# Reading an antibody interface with a secreted bacterial protein

The target is a secreted protein from Gammaproteobacteria, or possibly one domain of it: MRYLMGCLMLSVSSVSMATEAQMKQWEKMDRCSNAAYITVNVLESSADGMQQEIALQGSIKGLKTNTKLGAATPTENELRGSYNFLLRVSAGMPRPYAKREHDWLVAQAASACSLWVPD

The starting binder is an antibody Fv, made of heavy-chain and light-chain variable domains: VH: EVKLVESGEGLVKPGGSLKLSCAASGFTFSEYSMSWVRQTPEKRLDWVAYISYSGSYIYYADTVKGRFTISRDNARNTLYLQMSSLKSEDTAMYYCTRGSPRRYEYYMDVWGTGTTVTVSS VL: DIVMTQSQKFMSTSVGDRVSVTCKASQNIIRFLAWYQQKSGQSPKVVIYSARFRQSGVPDRFTGSGSGTDFTLTISNVQSEDLAEYFCHQDTWDSYTFGGGTKLEIK

In silico complex, binder last:
């Protein structure tokens, strides 16, 4: 997203580029928060890794046809990266996860996605 | 106290237009996504339109796409629904709704009191 | 669109009973489901989100369960103030769609 002020284009141009970089970072963070939330719920939906993979594939397919999330729509890489991270971090955590553990997993996966998973 | 108050109720003829407003108070409006949801006389709930916290993402139900416009004014803490080409099927109670505090959770945690739109010849 | 089906339009109950309201999605929605309560003359309010978490202020006699396509709202020890219409709602990436509602009534 980009905004224009009505008078001094040279100084606005410099501010506009910084704003664009900030908006892209916010979009990445939003995509990764959505990816983390989707994949934590995939992880929680079954203890069976095959059933988790089926649910993950279903979400990847559905996201290709849905515009509700707009620029916050996670990429396949972001979904798979978040899911793979969650498999490692959640190893040994007893199920079912309470709200606190659920929220912690979302936060960890969102952070890892934002920092380390390519678009 | 978190409040959402709709206004703009009306009786309109088919093909007419009407603009609904929703005044928000008691929370930081610009941090929340908002939706319009309507309830038909048969009590069925239909989601109508969604707008993200900044207004950059907008999504409409197929039944209203091209006829309704959702918008927000974050400076005035107000949500809007401009309705055009109204049909009898648009007759309903219209609710303004706030999304949950976590942007990645898409349920509606606060609902307004509703405003009635009647489309009748 | 994802179709949400509540096959029972009416359910009769008595104070103190345990009642379960069911909801079926036409495709896998994982746990992206909320339950809304609407009392006569009032706006809906959310009682359960993410299929299983209670909204603040909702009594613990309300529980949500299920994932995938089959979901249940269970009300244990039903109280008179619980008599309402209950709607399920999917909130996936696809769209927002509601079930047709289930009205709890006194028999």

Residues are numbered sequentially along each chain, not by an antibody convention. The site is largely helical. One target helix presents Ser33, Asn34, Tyr37, Ile38, Asn41 and Glu44. The binder also meets the target stretch from Ser59 to Ala72, with Lys68 in a loop, and another from Tyr97 to Val106.

Every structure here is predicted, and every binding outcome is inferred from those predictions rather than measured.

## The light-chain loops

What happens if light-chain Ile30 goes to Trp, Asp94 to Leu and Tyr96 to Phe? The modelled interaction gets much weaker. In the starting design, Ile30 rests against target Asn41 and Val42, Asp94 makes a backbone hydrogen bond to target Asn66, and Tyr96 lies against target Lys68. The variant cannot be placed reliably, so crowding by the larger Trp is only a guess. The start remains the running best.

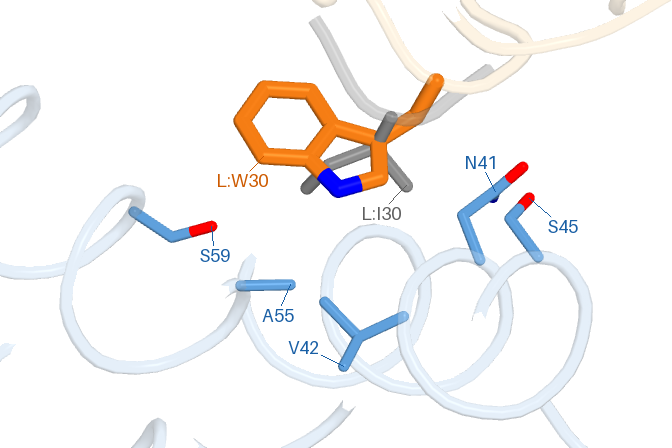
Light-chain Ile30 to Trp is shown near target Asn41 and Val42, with the old side chain gray, the new one orange and target residues blue. Dashes in these pictures mark polar contacts in a single prediction; the description keeps to bonds found in a majority of the models.

How about light-chain Arg52 to Trp, Phe53 to Ala, Trp93 to Gln and Asp94 to Asn? These greatly weaken the modelled interaction, leaving no dependable pose. Trp93, in CDR-L3, normally spreads across target Ile38, Ser59, Gly62, Leu63, Asn66 and Leu69, a surface that the smaller, polar Gln probably cannot cover. But the variant also removes Arg52's salt bridge to target Glu44 and the Phe53 ring beside target Lys99 and His102, so no single mutation can take the blame.

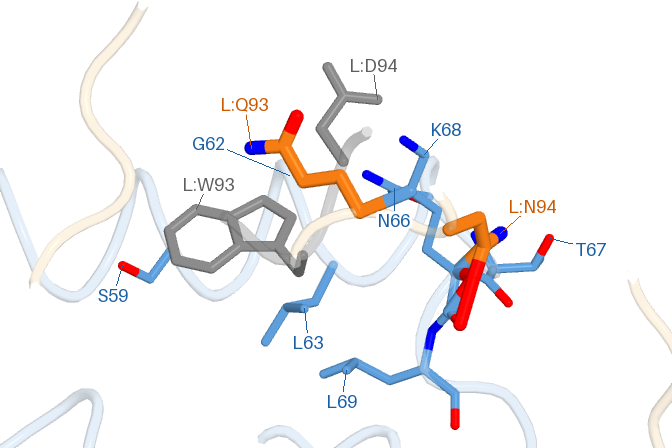
Light-chain Trp93 to Gln and Asp94 to Asn appear beside target Ser59, Gly62, Leu63 and Asn66.

## The heavy-chain loops and their neighbours

What follows from heavy-chain Tyr106 to His, with light-chain Asp91 to Trp and Ser95 to Tyr? The result is a far weaker modelled interaction. Tyr106, in CDR-H3, hydrogen-bonds to target Asn34 and leans on target Leu69, and the shorter His may not reach them. Asp91 and Ser95 both sit by target Lys68, where large rings could be awkward, though the variant's placement is too uncertain to tell.

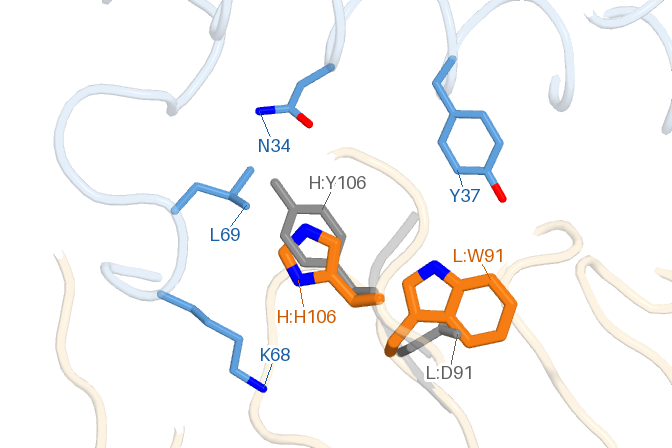
Heavy-chain Tyr106 to His and light-chain Asp91 to Trp are drawn with target Asn34, Tyr37, Lys68 and Leu69.

What if only heavy-chain residues change: Tyr50 to Arg, Ser54 to Ala, Tyr57 to Leu and Tyr104 to Leu? Again the modelled interaction is much weaker, and no clear pose emerges. Tyr50 and Ser54 have no consistent target contact to lose. Tyr57, however, covers target Ala71 and Ala72, while Tyr104 meets target Ser33, Tyr37 and Val106. Leucine is hydrophobic, but may be a poor stand-in for those flat rings.

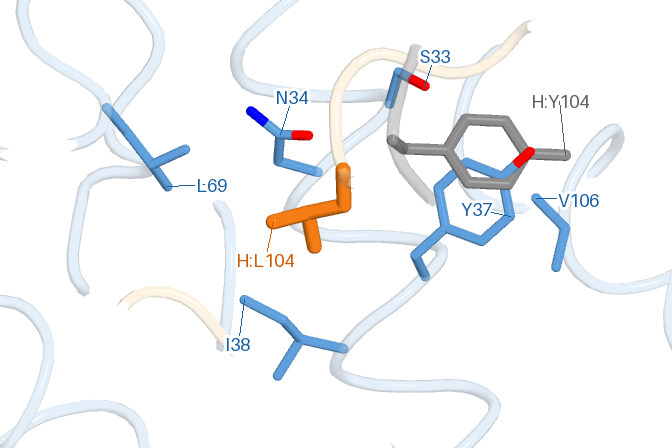
Heavy-chain Tyr104 to Leu is shown among target Ser33, Tyr37 and Val106.

## Around target Tyr37 and Asn41

How does the design respond to heavy-chain Tyr106 to Phe, plus light-chain Arg31 to Thr, Ser50 to Trp and Asp94 to Pro? Its modelled interaction weakens sharply. Gone are the hydroxyls that link Tyr106 to target Asn34 and Ser50 to target Tyr37, along with Arg31's long reach to target Glu44. Proline may also distort the CDR-L3 backbone near target Asn66. Without a trustworthy pose, these remain possibilities.

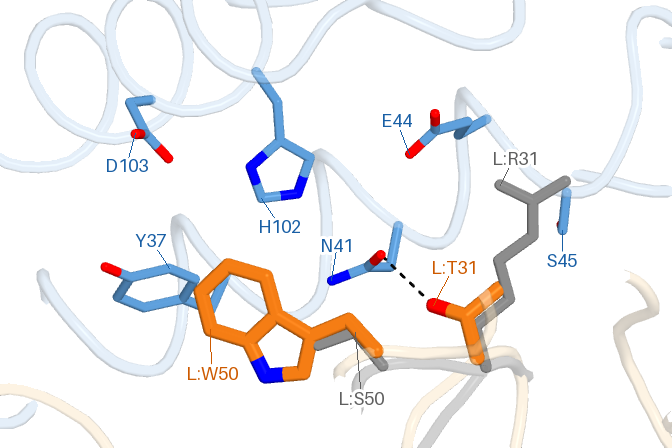
Light-chain Arg31 to Thr and Ser50 to Trp appear with target Tyr37, Asn41, Glu44 and His102.

And heavy-chain Tyr104 to Glu and Tyr106 to Trp, with light-chain Phe32 to Thr and Ser50 to Pro? The modelled interaction becomes far weaker, with no settled arrangement. Tyr104, Phe32 and Ser50 all touch target Tyr37 in the running best, and Phe32 also lies against target Ile38 and Asn41. Replacing them together plausibly dismantles the surface that cradles this helix.

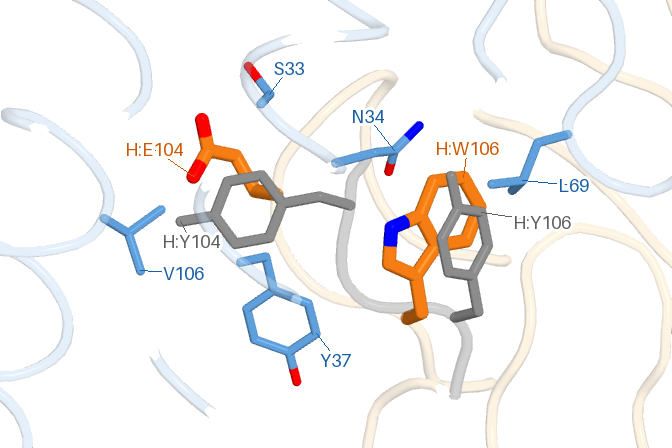
Heavy-chain Tyr104 to Glu and Tyr106 to Trp are overlaid on the earlier design's pose, near target Ser33, Asn34 and Tyr37.

Where do heavy-chain Tyr57 to Thr and light-chain Ile30 to Phe and Phe32 to Arg lead? They lead to a much weaker modelled interaction. The new contacts cannot be read with confidence, but Arg32 would bring a charge to target Tyr37 and Ile38, which offer nothing to balance it. Added bulk near target Val42, or the missing ring over target Ala71, could matter too.

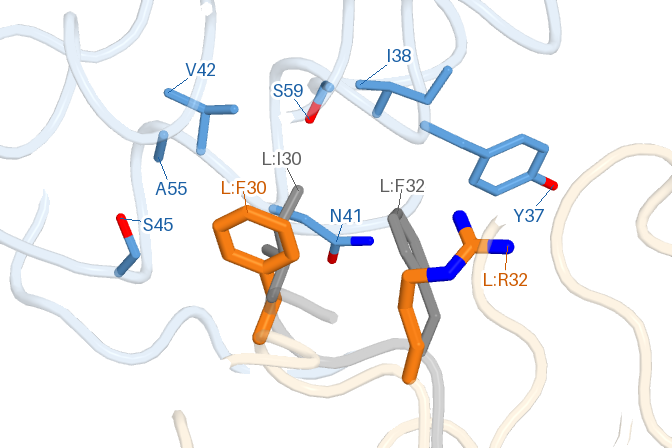
Light-chain Ile30 to Phe and Phe32 to Arg are drawn beside target Tyr37, Ile38, Asn41 and Val42.

What about heavy-chain Tyr50 to His, with light-chain Ser50 to Ile, Arg52 to Ile and Asp94 to Glu? The modelled interaction gets stronger. Light-chain Ile50 trades a hydrogen bond to target Tyr37 for packing against it, a natural role for a branched hydrocarbon beside an aromatic ring. Ile52 gives up the salt bridge to target Glu44 and the hydrogen bond to the backbone of target Tyr97. With Glu94, the backbone hydrogen bond moves from target Asn66 to Lys68. Heavy-chain position 50 still makes no lasting contact.

Elsewhere, heavy-chain Tyr106 settles against target Tyr37, light-chain Arg31 hydrogen-bonds to target Asn41, and light-chain Asp91 forms a salt bridge with target Lys68. The gain may reflect this wider adjustment, and no mutation is isolated. All four carry forward in the new running best.

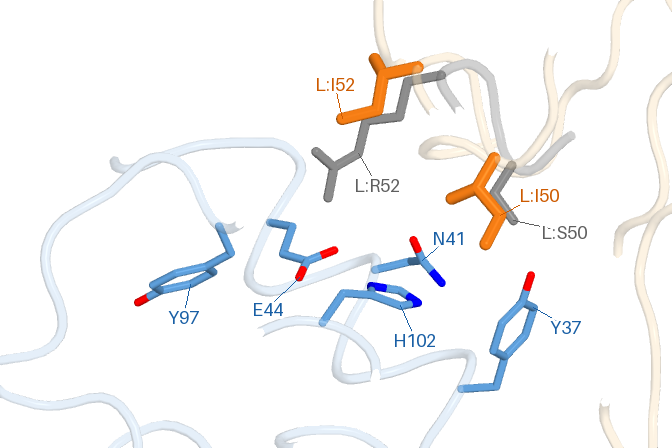
Light-chain Ser50 to Ile and Arg52 to Ile are shown with target Tyr37, Glu44 and Tyr97.

## CDR-H3 and CDR-L1 along the helix

On this background, what do heavy-chain Tyr104 to Arg and light-chain Phe32 to Glu and Phe53 to Ala do? They make the modelled interaction far weaker, and the pose becomes unreliable. Charges replace the rings beside target Ser33 and Ile38, while Ala is probably too small to cover target Ala98, Lys99 and His102 as Phe53 does.

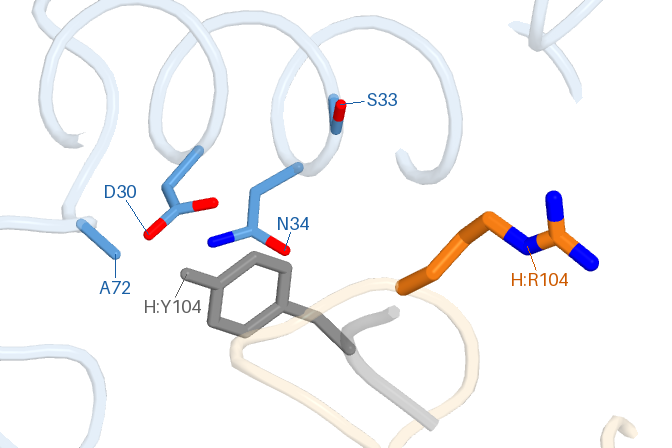
Heavy-chain Tyr104 to Arg appears near target Asp30, Ser33 and Asn34.

What if heavy-chain Tyr104 to Arg comes instead with light-chain Arg31 to Val and Thr92 to Gln? Here too the modelled interaction weakens greatly, with no credible placement. In the running best, Arg31 hydrogen-bonds to target Asn41 and forms a salt bridge with target Glu44, and a valine side chain can do neither. Thr92 bonds to target Lys68 through the backbone, so its mutation is harder to interpret, and Arg104 remains a suspect.

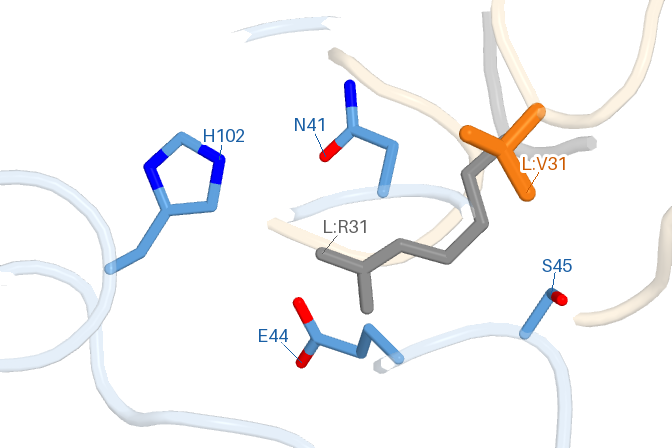
Light-chain Arg31 to Val is drawn with target Asn41, Glu44 and Ser45.

How do heavy-chain Tyr104 to Asn and Tyr106 to Ile fare alongside light-chain Phe32 to Leu? The modelled interaction is much weaker, although this time the contacts can be read. Asn104 only grazes target Ser33 and Tyr37. Ile106 still touches target Tyr37 but loses the hydrogen bond to target Asn34. Leu32 keeps target Asn41 while letting go of Tyr37 and Ile38. Together, the smaller side chains seem to cover the helix too thinly.

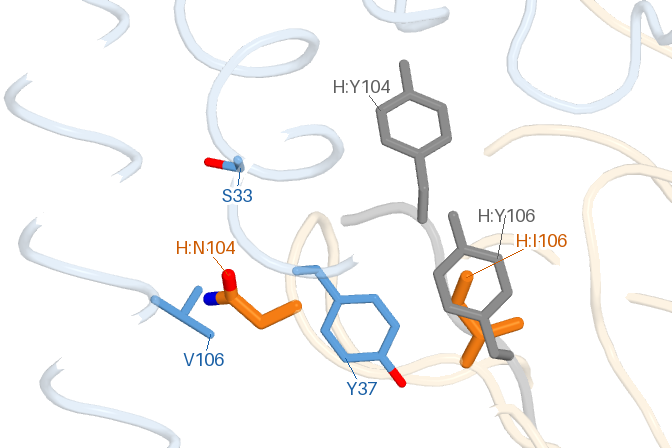
Heavy-chain Tyr104 to Asn and Tyr106 to Ile appear near target Ser33, Tyr37 and Val106, with the old binder overlaid on the new pose.

## CDR-L2 and the target stretch from Tyr97

What comes of heavy-chain Arg102 to Leu and Tyr104 to His, with light-chain Phe53 to Tyr? This set strengthens the modelled interaction. Tyr53 keeps the ring against target Ala98, Lys99 and His102, and adds a hydrogen bond to the backbone of target Tyr97. His104, both aromatic and polar, hydrogen-bonds to target Ser33 and rests on target Tyr37. Leu102 just brushes target Lys99 and Asp103, where Arg102 has no stable contact in the running best.

Light-chain Ile50 also gains target His102, while heavy-chain Tyr106 leaves target Tyr37 and light-chain Asp91 loses its salt bridge. The new hydrogen bonds may explain the gain, but credit belongs to the set, which is carried into the running best.

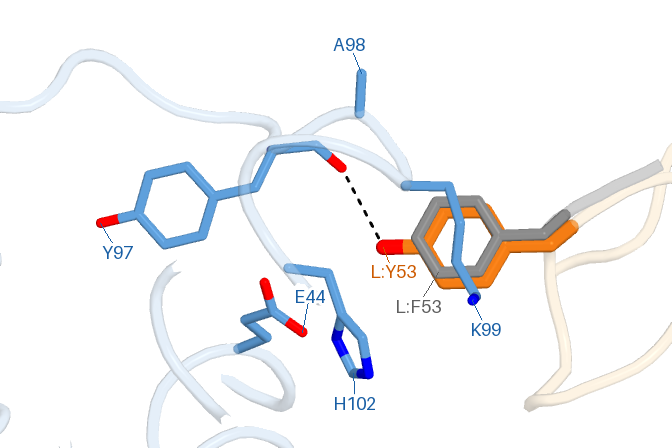
Light-chain Phe53 to Tyr is shown beside target Tyr97, Ala98, Lys99 and His102.

What happens with heavy-chain Tyr106 to Leu and light-chain Phe32 to Lys, Ile50 to Tyr and Tyr53 to Leu? A far weaker modelled interaction results, without a convincing pose. Leucine side chains cannot supply the hydrogen bonds to target Asn34 and Tyr97. Lys32 would put charge beside target Ile38, and Tyr50 may be too large for the space by target Tyr37 and His102.

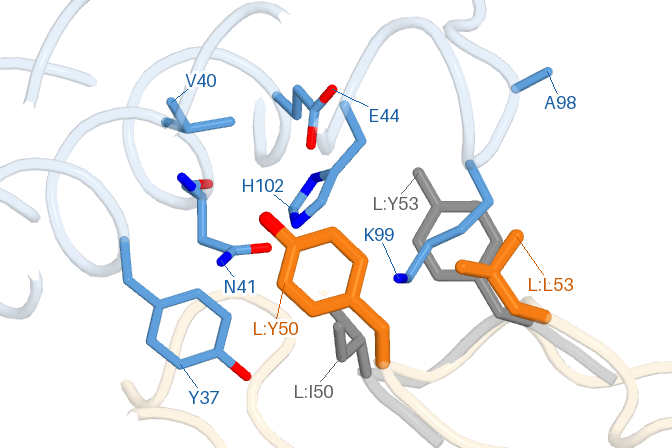
Light-chain Ile50 to Tyr and Tyr53 to Leu are overlaid on the earlier design's pose, near target Tyr37, Lys99 and His102.

And light-chain Tyr53 to Phe, Asp91 to Tyr and Ser95 to Tyr? The modelled interaction gets much weaker. Phe53 retains its packing but loses the hydrogen bond to target Tyr97. Tyr91, like Asp, only skims target Lys68, while Tyr95 newly leans on it. Heavy-chain Tyr59 even gains a hydrogen bond to the backbone of target Gly70, and heavy-chain His104 adds packing against target Ser33. These contacts do not explain so large a drop.

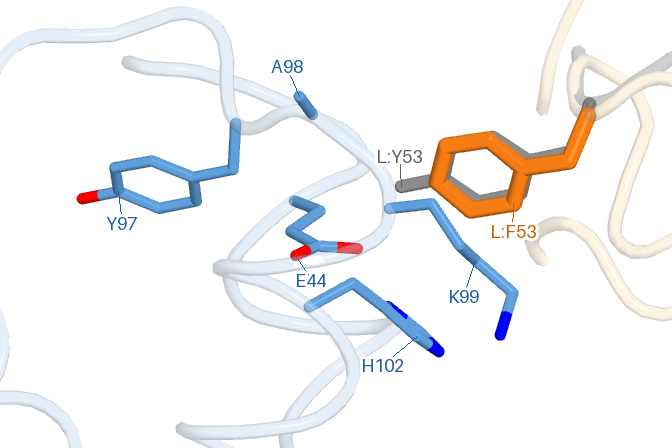
Light-chain Tyr53 to Phe is drawn with target Tyr97, Ala98, Lys99 and His102.

## The whole interface

The best design overall is: VH: EVKLVESGEGLVKPGGSLKLSCAASGFTFSEYSMSWVRQTPEKRLDWVAHISYSGSYIYYADTVKGRFTISRDNARNTLYLQMSSLKSEDTAMYYCTRGSPLRHEYYMDVWGTGTTVTVSS VL: DIVMTQSQKFMSTSVGDRVSVTCKASQNIIRFLAWYQQKSGQSPKVVIYIAIYRQSGVPDRFTGSGSGTDFTLTISNVQSEDLAEYFCHQDTWESYTFGGGTKLEIK

It carries heavy-chain Tyr50 to His, Arg102 to Leu and Tyr104 to His, with light-chain Ser50 to Ile, Arg52 to Ile, Phe53 to Tyr and Asp94 to Glu. Its modelled interaction is much stronger than the start's, and its interface is predicted with moderate confidence.

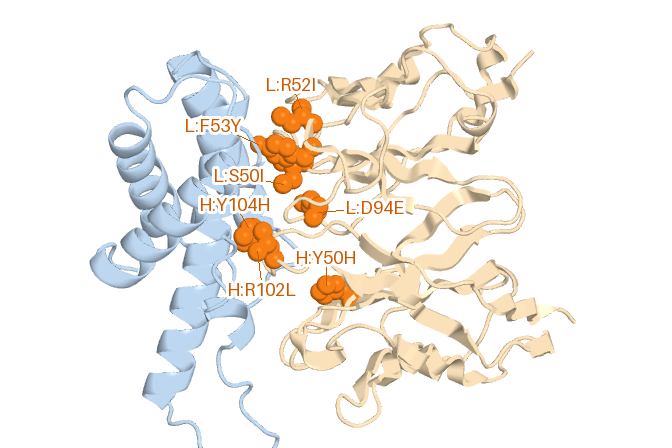
The whole final complex shows the target in pale blue and the binder in pale orange, with side chains that differ from the start as orange spheres.

So what does this target want? Because the mutations always come in groups, the answer at each position is an inference. The predictions favor uncharged packing around target Tyr37, from an aromatic light-chain Phe32 and a medium-sized, hydrophobic light-chain Ile50. They favor rings that also hydrogen-bond: heavy-chain His104 to target Ser33, heavy-chain Tyr106 to target Asn34, and light-chain Tyr53 to the backbone of target Tyr97. They also favor keeping the positive light-chain Arg31 beside target Glu44 and the broad light-chain Trp93 over target Gly62 and Leu63.

The predictions disfavor variants that put charged or smaller side chains at light-chain 32, remove the ring at heavy-chain 104 or light-chain 53, replace heavy-chain Tyr57 or Tyr106, or add bulky aromatics at light-chain 30, 50, 91 or 95.